# Editing a nanobody against a wheat pentacotripeptide-repeat protein

The target is the pentacotripeptide-repeat region of PRORP domain-containing protein from wheat (Triticum aestivum).

Target sequence, possibly a single domain: MKAALDVLQLMKKNGVNPNVQIFNVVIHGFCCDSKVHQAMAFLTQMVGAGLSPNTVTFNPLISGHCSMGEIKIAIQLLGLMEDYGVLPDRQTYAIFIDAHCEAD

Starting nanobody, numbered sequentially along the chain: QVQLVESGGGLVQPGRSLRLSCAASGYFIVLYRRAWYRQAPGKQRELVASITYGGTTNYADSVKGRFTISRDNGKNTVYLQMNSLKPEDTAVYYCNVGRRSYWGQGTQVTVSS

The two are predicted to dock like this:
């Protein structure tokens, strides 16, 4: 993660705008490190830069919140996906099924 | 859970101004598109103004140049500055978060002599 963050900071310093794919890599990496709330900050930066999130953006965030027991927040992310016109896919729904079973 | 508190409506004379406010609370509120809708008696609810996550604004033709939508990220509040009000602007104004997700209770704006 540190190297990816260093590259992102260098891009900003040099006036190079990150694209959706770069943000998705950073978001996924923070979610893998169990730092989903930091990953949410990058979603905010992505949107503020005028970039459009996609399912690759949202699914790791949803999974990360589910893993932290924050199921209500993960459900709210489904609502946010709809607002962006991003349709949940089968993986999106599988995340909630898996999380619900684990909460049992 | 998103909660919305609308304020700023009232009775005003034509040509005057009002400023509507909509404070919101909830997770991810900065990420949502914010909007004002209005509904006059006997008419369908219509979009007045919206502001996207990136700050792009959109206005109904009937209010362009007179109304301005803005947002304050520090207070999670959206504003509608309504200048040069006309009797046809009389309606209940609704704050909206998301496309159809969350609605305020509405605030009455009446423009009358």
């Amino acid at each position: 993660m540190k190297a990816a963050l260093d590259v992102l900071q260098l891009m900003k310093k040099n006036g190079v705008n990150p694209n959706v794919q770069i943000f998705n890599v950073v978001i996924h990496g923070f979610c893998c490190d169990s730092k989903v709330h930091q990953a949410m900050a990058f979603l905010t930066q992505m949107v503020g830069a005028g970039l459009s999130p996609n399912t690759v953006t949202f699914n790791p965030l949803i999974s990360g919140h589910c893993s932290m027991g924050e199921i209500k927040i993960a459900i709210q992310l489904l609502g946010l996906m709809e607002d962006y016109g991003v349709l949940p896919d089968r993986q999106t729904y599988a995340i909630f099924i898996d999380a619900h079973c684990e909460a049992d | 859970q998103v909660q919305l508190v609308e304020s700023g409506g009232g009775l005003v004379q034509p040509g005057r101004s009002l400023r509507l406010s909509c404070a919101a609370s909830g997770y991810f509120i900065v990420l949502y598109r914010r909007a004002w809708y209005r509904q006059a008696p006997g008419k369908q609810r219509e979009l007045v103004a919206s502001i996207t996550y990136g700050g792009t604004t959109n206005y109904a033709d009937s209010v362009k140049g007179r109304f301005t939508i803005s947002r304050d990220n520090g207070k999670n509040t959206v504003y509608l500055q309504m200048n040069s009000l006309k009797p046809e602007d009389t309606a209940v104004y609704y704050c909206n978060v998301g496309r159809r997700s969350y609605w305020g209770q509405g605030t009455q704006v009446t423009v009358s002599s």

Every structure and outcome here is a computed prediction, and none comes from measurement.

## Candidate 1: R33V

With R33V, in the binder's CDR1 loop, the predicted interaction weakens. A long, positively charged arginine becomes a short, nonpolar valine. Neither version has a reliable placement on the target, so contacts cannot explain the drop. The starting design remains the incumbent, the best design so far.

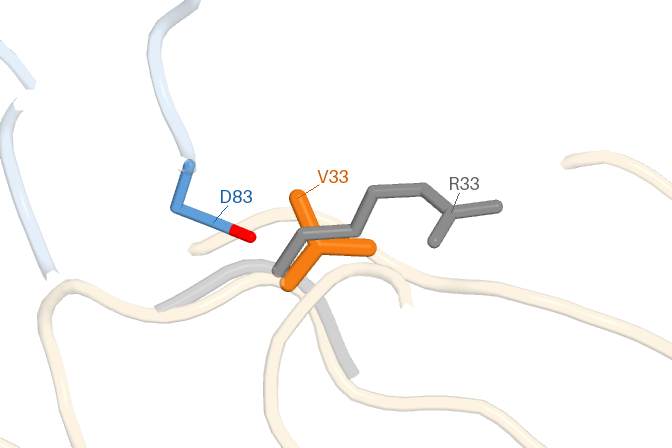
R33V near target Asp83, with the old side chain in gray, the new one in orange and the target in blue. Each close-up shows one of several predicted models, with close polar atoms joined by dashes; only those that persist from model to model count as bonds in the text.

## Candidate 2: L31D

L31D is predicted to make the nanobody bind worse. It puts a negative charge in place of a hydrophobic CDR1 side chain. Again, the binding geometry is uncertain before and after, leaving no contacts to compare. Leucine stays.

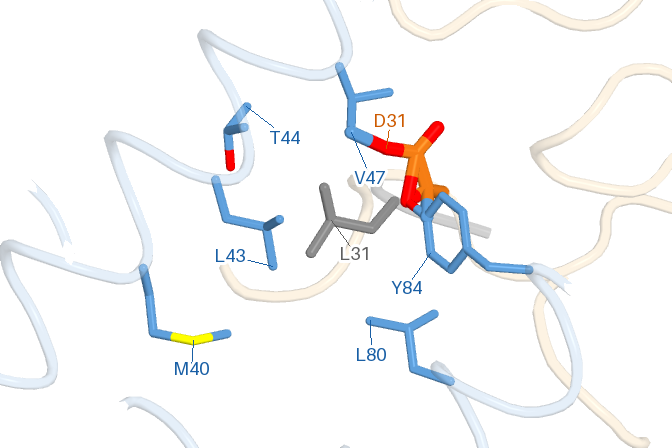
L31D beside target Met40, Leu43, Thr44, Val47, Leu80 and Tyr84.

## Candidate 3: G54V

The G54V variant looks like a better binder than the incumbent in the predictions. The nanobody now settles into a defined position, with Val54 in CDR2 resting against Val47 on a target helix. Glycine has no side chain to offer, so the new hydrophobic contact plausibly helps anchor the loop. Valine may also make the loop less floppy. G54V is carried forward.

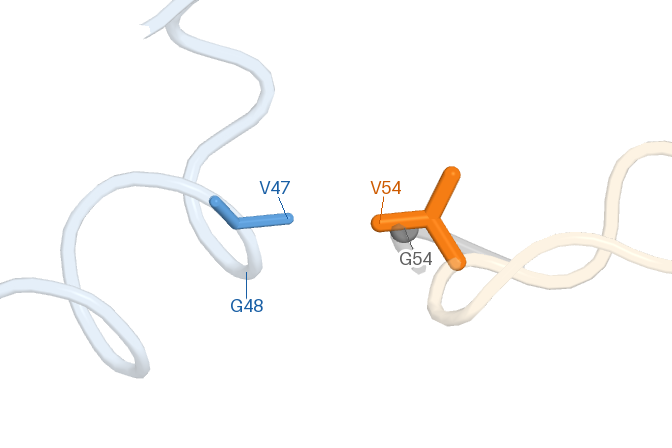
G54V with target Val47 and Gly48.

## Candidate 4: Y32L

Y32L undermines the modelled interaction. In the incumbent, Tyr32 of CDR1 lies across target Gly79, Leu80 and Asp83 and hydrogen-bonds to the backbone of target Gln76. With leucine, the complex loses its clear arrangement. A glycine leaves a shallow, open spot on a helix, which a flat ring probably covers better than a branched side chain does. The edit is dropped.

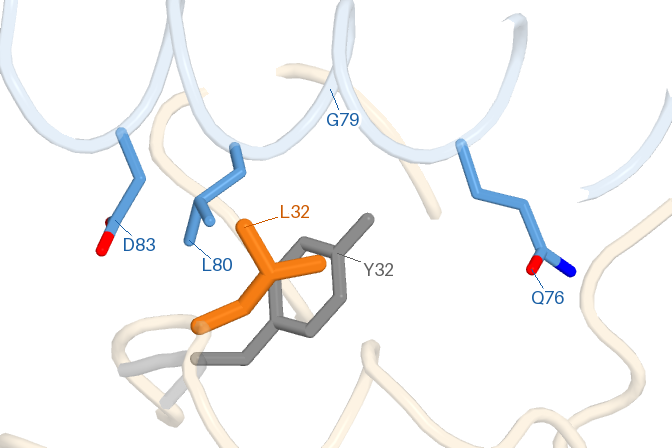
Y32L with target Gln76, Gly79, Leu80 and Asp83.

## Candidate 5: L31D

Tried now alongside Val54, L31D makes predicted binding far worse. The binder's Leu31 nestles among target Leu43, Thr44 and Leu80, while its backbone hydrogen-bonds to target Tyr84. The aspartate variant cannot be placed reliably. Burying a carboxylate in this largely nonpolar patch would strip away its water with little in return, a likely reason for the loss. Leu31 stays.

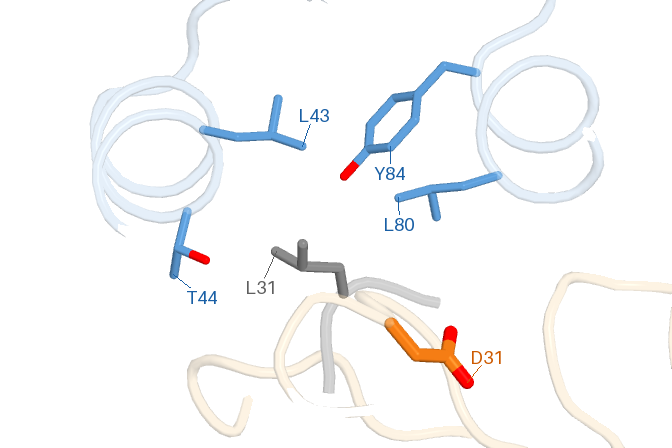
L31D among target Leu43, Thr44, Leu80 and Tyr84.

## Candidate 6: R33V

With R33V added to the Val54 design, the computed interaction suffers. The binder's Arg33 hydrogen-bonds through its backbone to target Asp83, whereas the variant has no settled position. Valine could form that backbone bond too, so the contact alone does not explain the result. Its branching may alter the loop's shape, or the lost charge may matter near an aspartate. The incumbent stands.

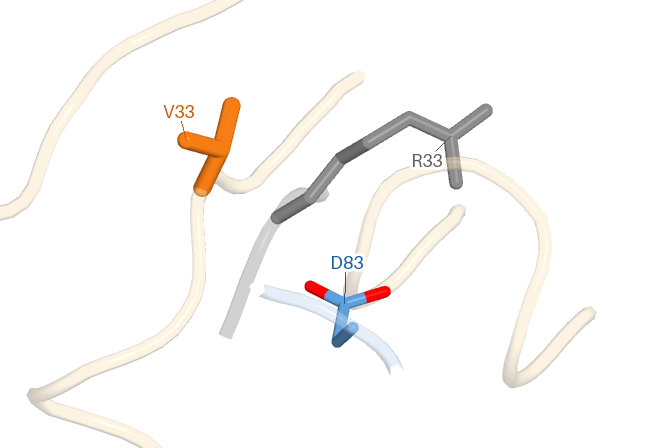
R33V beside target Asp83.

## Candidate 7: Y53N

The Y53N variant is modelled as a poorer binder than the incumbent. Tyr53 in CDR2 leans on target Thr44 and Val47, and with asparagine no dependable complex emerges. A short, polar amide is probably a poor cover for the methyl groups of those target residues. Tyrosine is retained.

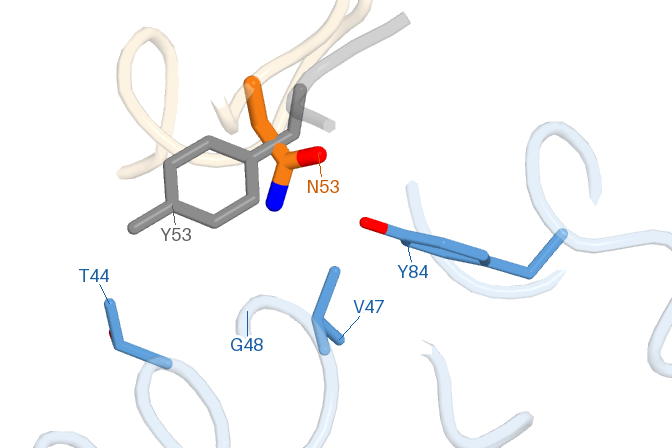
Y53N with target Thr44, Val47, Gly48 and Tyr84.

## Candidate 8: F28Y

F28Y leaves the predicted binding strength about the same. Phe28 in CDR1 contacts target Met40, Ile73, Gln76, Leu77 and Leu80. Tyrosine keeps Met40 but trades the rest for contact with target His65 and a hydrogen bond to target His37.

The binder's neighboring Tyr27 loses its hold on those histidines and gains a backbone hydrogen bond to target Gln76, while binder Arg99 gains one to target Asp83. The gains and losses seem to cancel, and Phe28 stays.

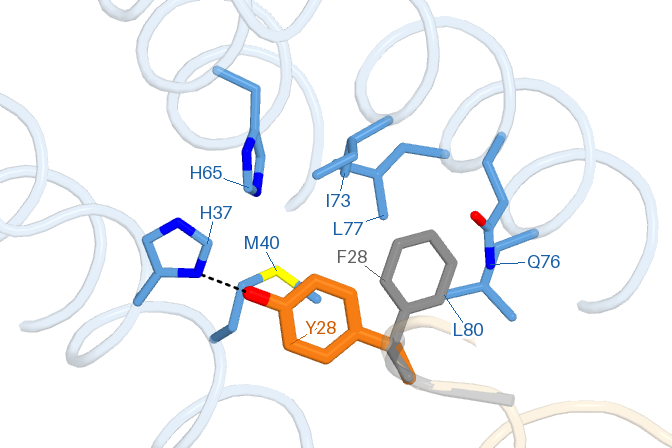
F28Y with target His37, Met40, His65, Ile73, Gln76, Leu77 and Leu80.

## Candidate 9: Y32W

Y32W is predicted to make the nanobody bind far better. Tryptophan covers target Gly79, Leu80 and Asp83 as tyrosine does, but gives up the hydrogen bond to the target's Gln76 backbone. Given leucine's poor showing here, a broad aromatic face appears to matter more than that bond.

Nearby shifts may contribute. Binder Tyr27 gains a hydrogen bond to target His65 and binder Leu31 reaches target Val47, although binder Phe28 leaves target Gln76, Leu77 and Leu80. The incumbent now carries Y32W and G54V.

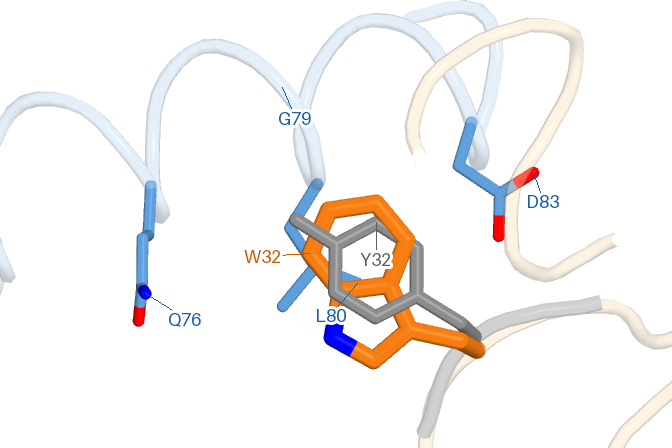
Y32W with target Gln76, Gly79, Leu80 and Asp83.

## Candidate 10: R34M and R99H

Together, R34M and R99H sharply weaken the modelled interaction. Arg99 in CDR3 rests against target Asp83 and hydrogen-bonds to the backbone of target Glu82, while the shorter histidine only grazes Asp83. Position 34 in CDR1 has no lasting target contact either way. Losing positive charge may hurt against this acidic patch, but this candidate cannot separate the edits. Neither is kept.

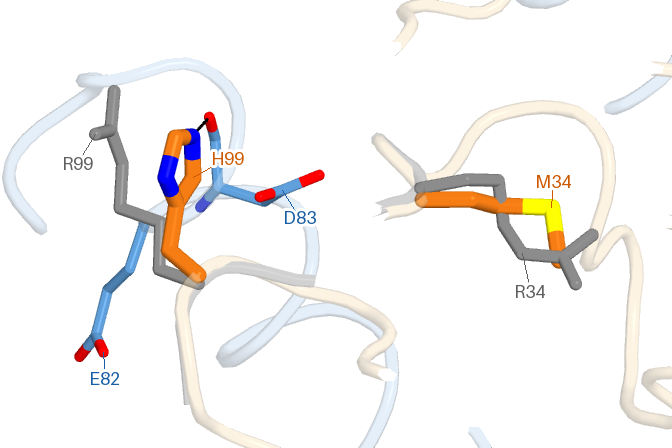
R99H and R34M, with target Glu82 and Asp83.

## Candidate 11: W32Y and R100G

The variant with W32Y and R100G looks weaker than the incumbent in the predictions. Binder Tyr32 keeps tryptophan's partners and adds hydrogen bonds to the target backbone at Gln76 and Leu80. Binder Phe28 regains its earlier contacts, but binder Tyr27 loses target Met40 and its bond to His65, and binder Tyr53 loses target Thr44.

Position 100 in CDR3 makes no consistent contact as arginine or glycine. The result fits a preference for tryptophan at 32, though R100G may share responsibility. Both edits are dropped.

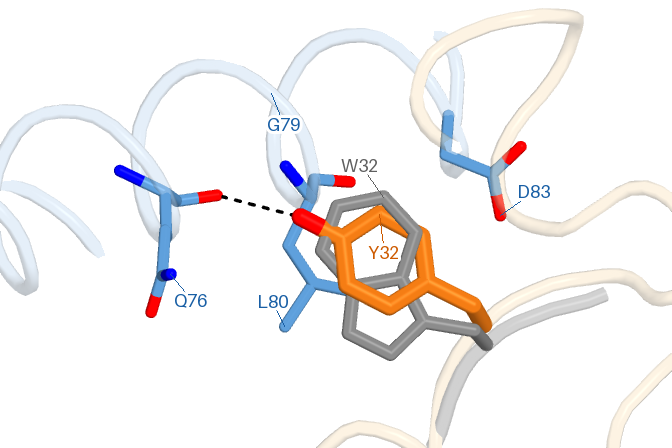
W32Y with target Gln76, Gly79, Leu80 and Asp83.

## Candidate 12: Y53F and G98Y

Y53F and G98Y make the computed binding far worse. Binder Phe53 meets target Thr44, Val47 and Gly48 just as tyrosine does, and position 98 in CDR3 only brushes target Asp83 before and after. Binder Phe28 even recovers target Gln76, Leu77 and Leu80. These contacts do not explain the loss. Replacing glycine might strain CDR3, but neither edit is isolated, and the incumbent stands.

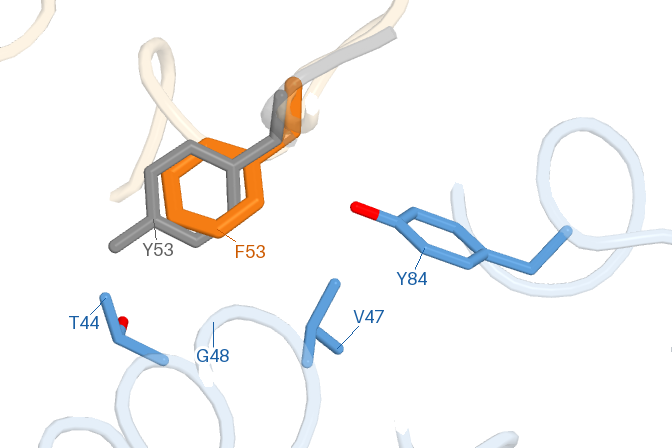
Y53F with target Thr44, Val47, Gly48 and Tyr84.

## Candidate 13: R34M

With R34M alone, the predicted interaction is badly undermined. Neither side chain holds a contact with the target, and binder Arg99 actually gains a salt bridge to target Asp83, so the interface offers no explanation. Arg34 may support the nanobody's loop structure or supply useful charge. The edit is discarded, and it could by itself account for the loss in candidate 10.

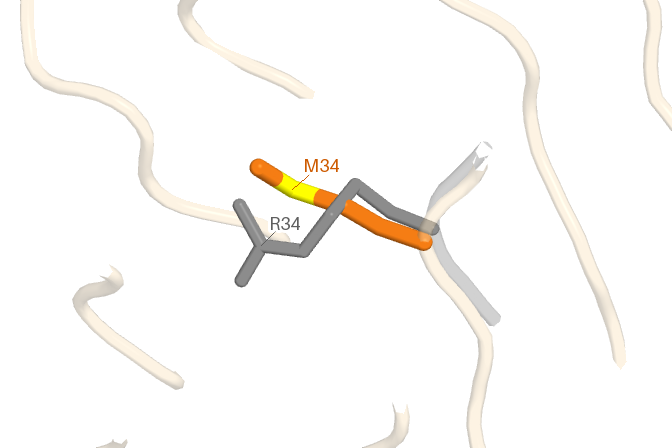
R34M, with no target residue close enough to draw.

## Candidate 14: G98D

The G98D variant is expected to be a far poorer binder than the incumbent. Binder Gly98 sits at the edge of target Asp83, and with aspartate the nanobody has no trustworthy placement. Repulsion between the carboxylates is plausible. Since uncharged tyrosine here also accompanies a large loss, the broader need may be for glycine's small size or flexibility. Gly98 stays.

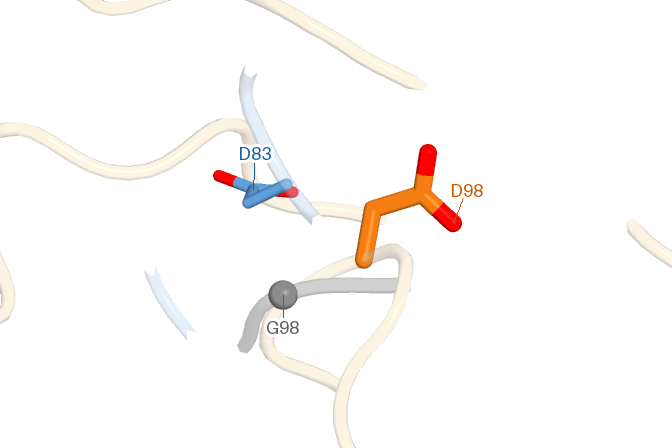
G98D near target Asp83, with the variant overlaid on the earlier design's pose.

## Candidate 15: F28W and Y53M

F28W and Y53M are predicted to make the nanobody bind better. Where binder Phe28 touches target His37 and Met40, tryptophan lies against Met40 and Ala41. Binder Met53 keeps tyrosine's contacts with target Thr44 and Val47 but lets go of Gly48.

A larger ring and a flexible hydrophobic chain could each suit these mostly nonpolar surfaces, so the credit belongs to the pair. Both join Y32W and G54V in the incumbent.

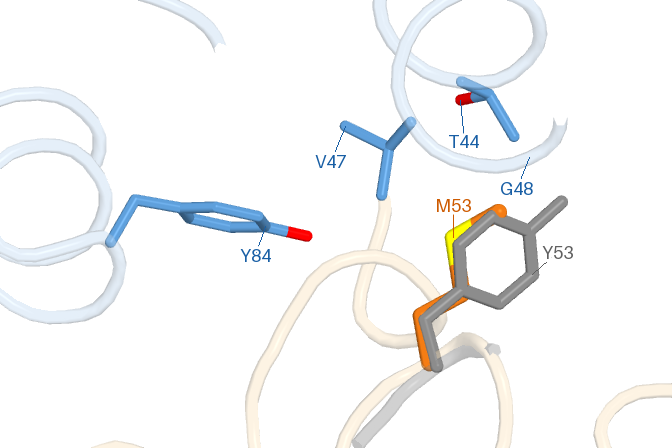
Y53M with target Thr44, Val47, Gly48 and Tyr84.

## Candidate 16: R34M and R99H

On the new incumbent, R34M and R99H severely weaken the modelled interaction. Binder Arg99 now lies against target Asp83 and hydrogen-bonds to its backbone, while binder Arg34 still has no regular partner on the target. The variant loses a defined binding position altogether. Because R34M is damaging alone, the cost of R99H remains unknown. Both arginines stay.

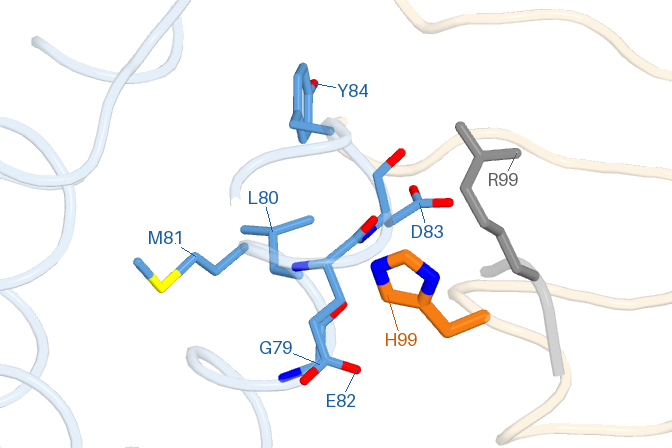
R99H near target Gly79 through Tyr84, with the variant overlaid on the earlier design's pose.

## Candidate 17: R33Q and G98W

The variant with R33Q and G98W looks far worse than the incumbent in predicted binding. Both binder positions adjoin target Asp83, Arg33 through a backbone hydrogen bond and Gly98 through a glancing contact. After the edits, no clear complex is found. Lost charge, crowding by tryptophan or both could be responsible. Neither edit is kept.

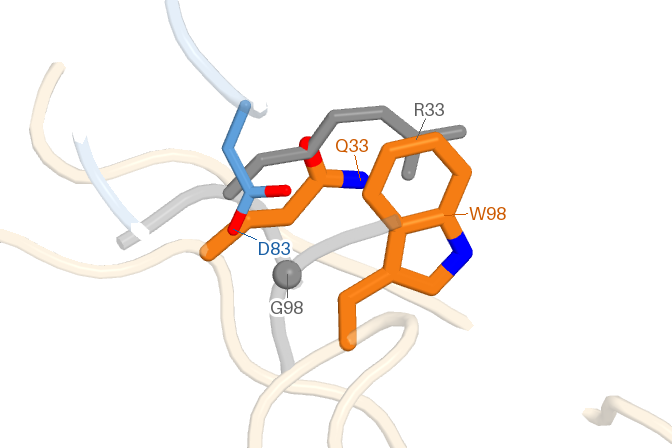
G98W and R33Q with target Asp83.

## Candidate 18: L31I and R33Q

L31I and R33Q make the expected binding far worse. Binder Leu31 fits among target Leu43, Thr44, Val47 and Leu80, and the backbones of Leu31 and Arg33 bond to target Tyr84 and Asp83, respectively. The variant's placement is unresolved. Isoleucine is also hydrophobic but branches closer to the backbone, which might spoil the fit. R33Q could equally be the cause, and both are dropped.

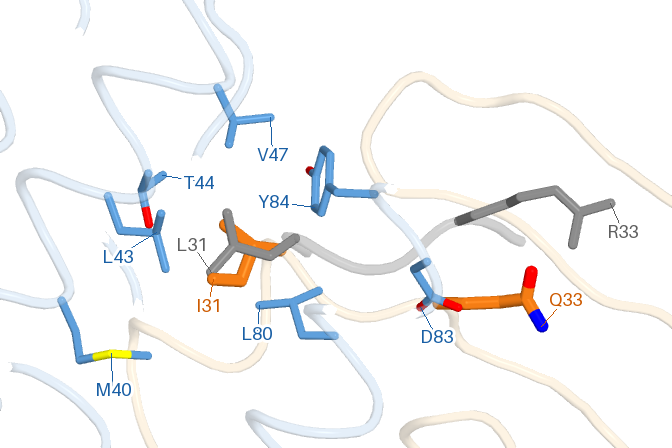
L31I and R33Q with target Met40, Leu43, Thr44, Val47, Leu80, Asp83 and Tyr84.

## Candidate 19: I29V

With I29V, the predicted interaction is essentially undisturbed. Position 29 lies in CDR1, but neither isoleucine nor valine consistently engages the target, so trimming one carbon probably changes little. The incumbent keeps Ile29.

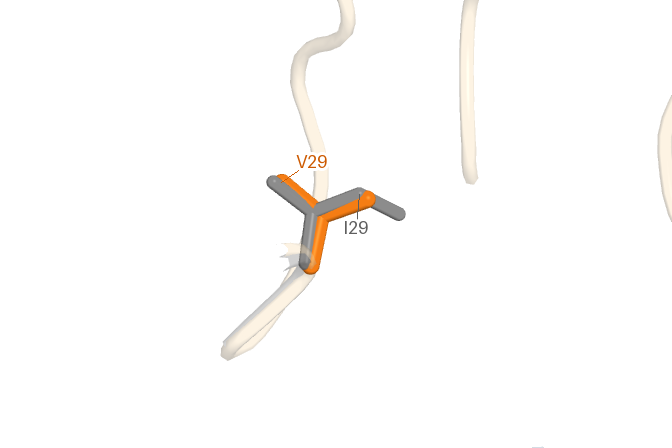
I29V, with no target residue close enough to draw.

## The resulting design

The best design overall is candidate 15, carrying F28W, Y32W, Y53M and G54V. It is predicted to bind far better than the starting nanobody, with moderate confidence in the modelled interface.

Its sequence: QVQLVESGGGLVQPGRSLRLSCAASGYWIVLWRRAWYRQAPGKQRELVASITMVGTTNYADSVKGRFTISRDNGKNTVYLQMNSLKPEDTAVYYCNVGRRSYWGQGTQVTVSS

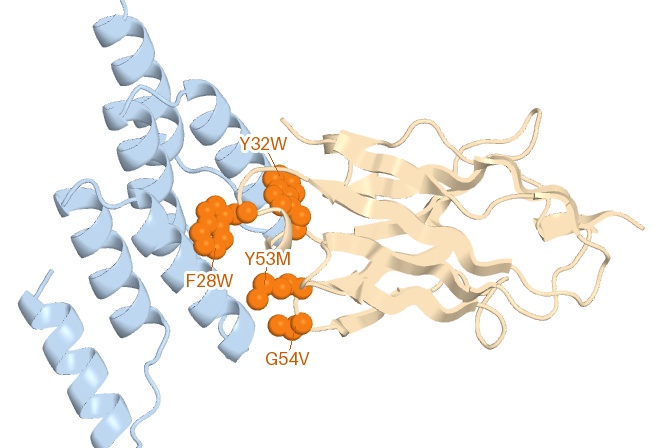
The whole final complex, with the target in pale blue, the binder in pale orange and the side chains that differ from the start as orange spheres.

## What this target wants from a binder

The predictions favor hydrophobic coverage of the target's helices, led by CDR1. Binder position 32 does best with tryptophan's broad ring over target Gly79, Leu80 and Asp83. Position 31 favors leucine among target Leu43, Thr44, Val47 and Leu80. Aromatic residues extend the footprint: binder Tyr27 meets target His37, Met40, His65 and Ile73, hydrogen-bonding to His65, while binder Trp28 covers target Met40 and Ala41.

In CDR2, the predictions favor nonpolar side chains around target Val47: valine at 54 and methionine at 53, the latter supported only in combination with Trp28. At the polar edge, the backbones of binder Leu31 and Arg33 bond to target Tyr84 and Asp83, and Arg99 in CDR3 bonds to the Asp83 backbone.

The edits to avoid in the binder are aspartate at 31 or 98, leucine at 32, valine at 33, methionine at 34 and asparagine at 53. Bulky rings at 98 and histidine at 99 are also suspect, though they appear only in paired edits. The predictions favor keeping Gly98 and Arg34, even though they make little or no direct contact with the target.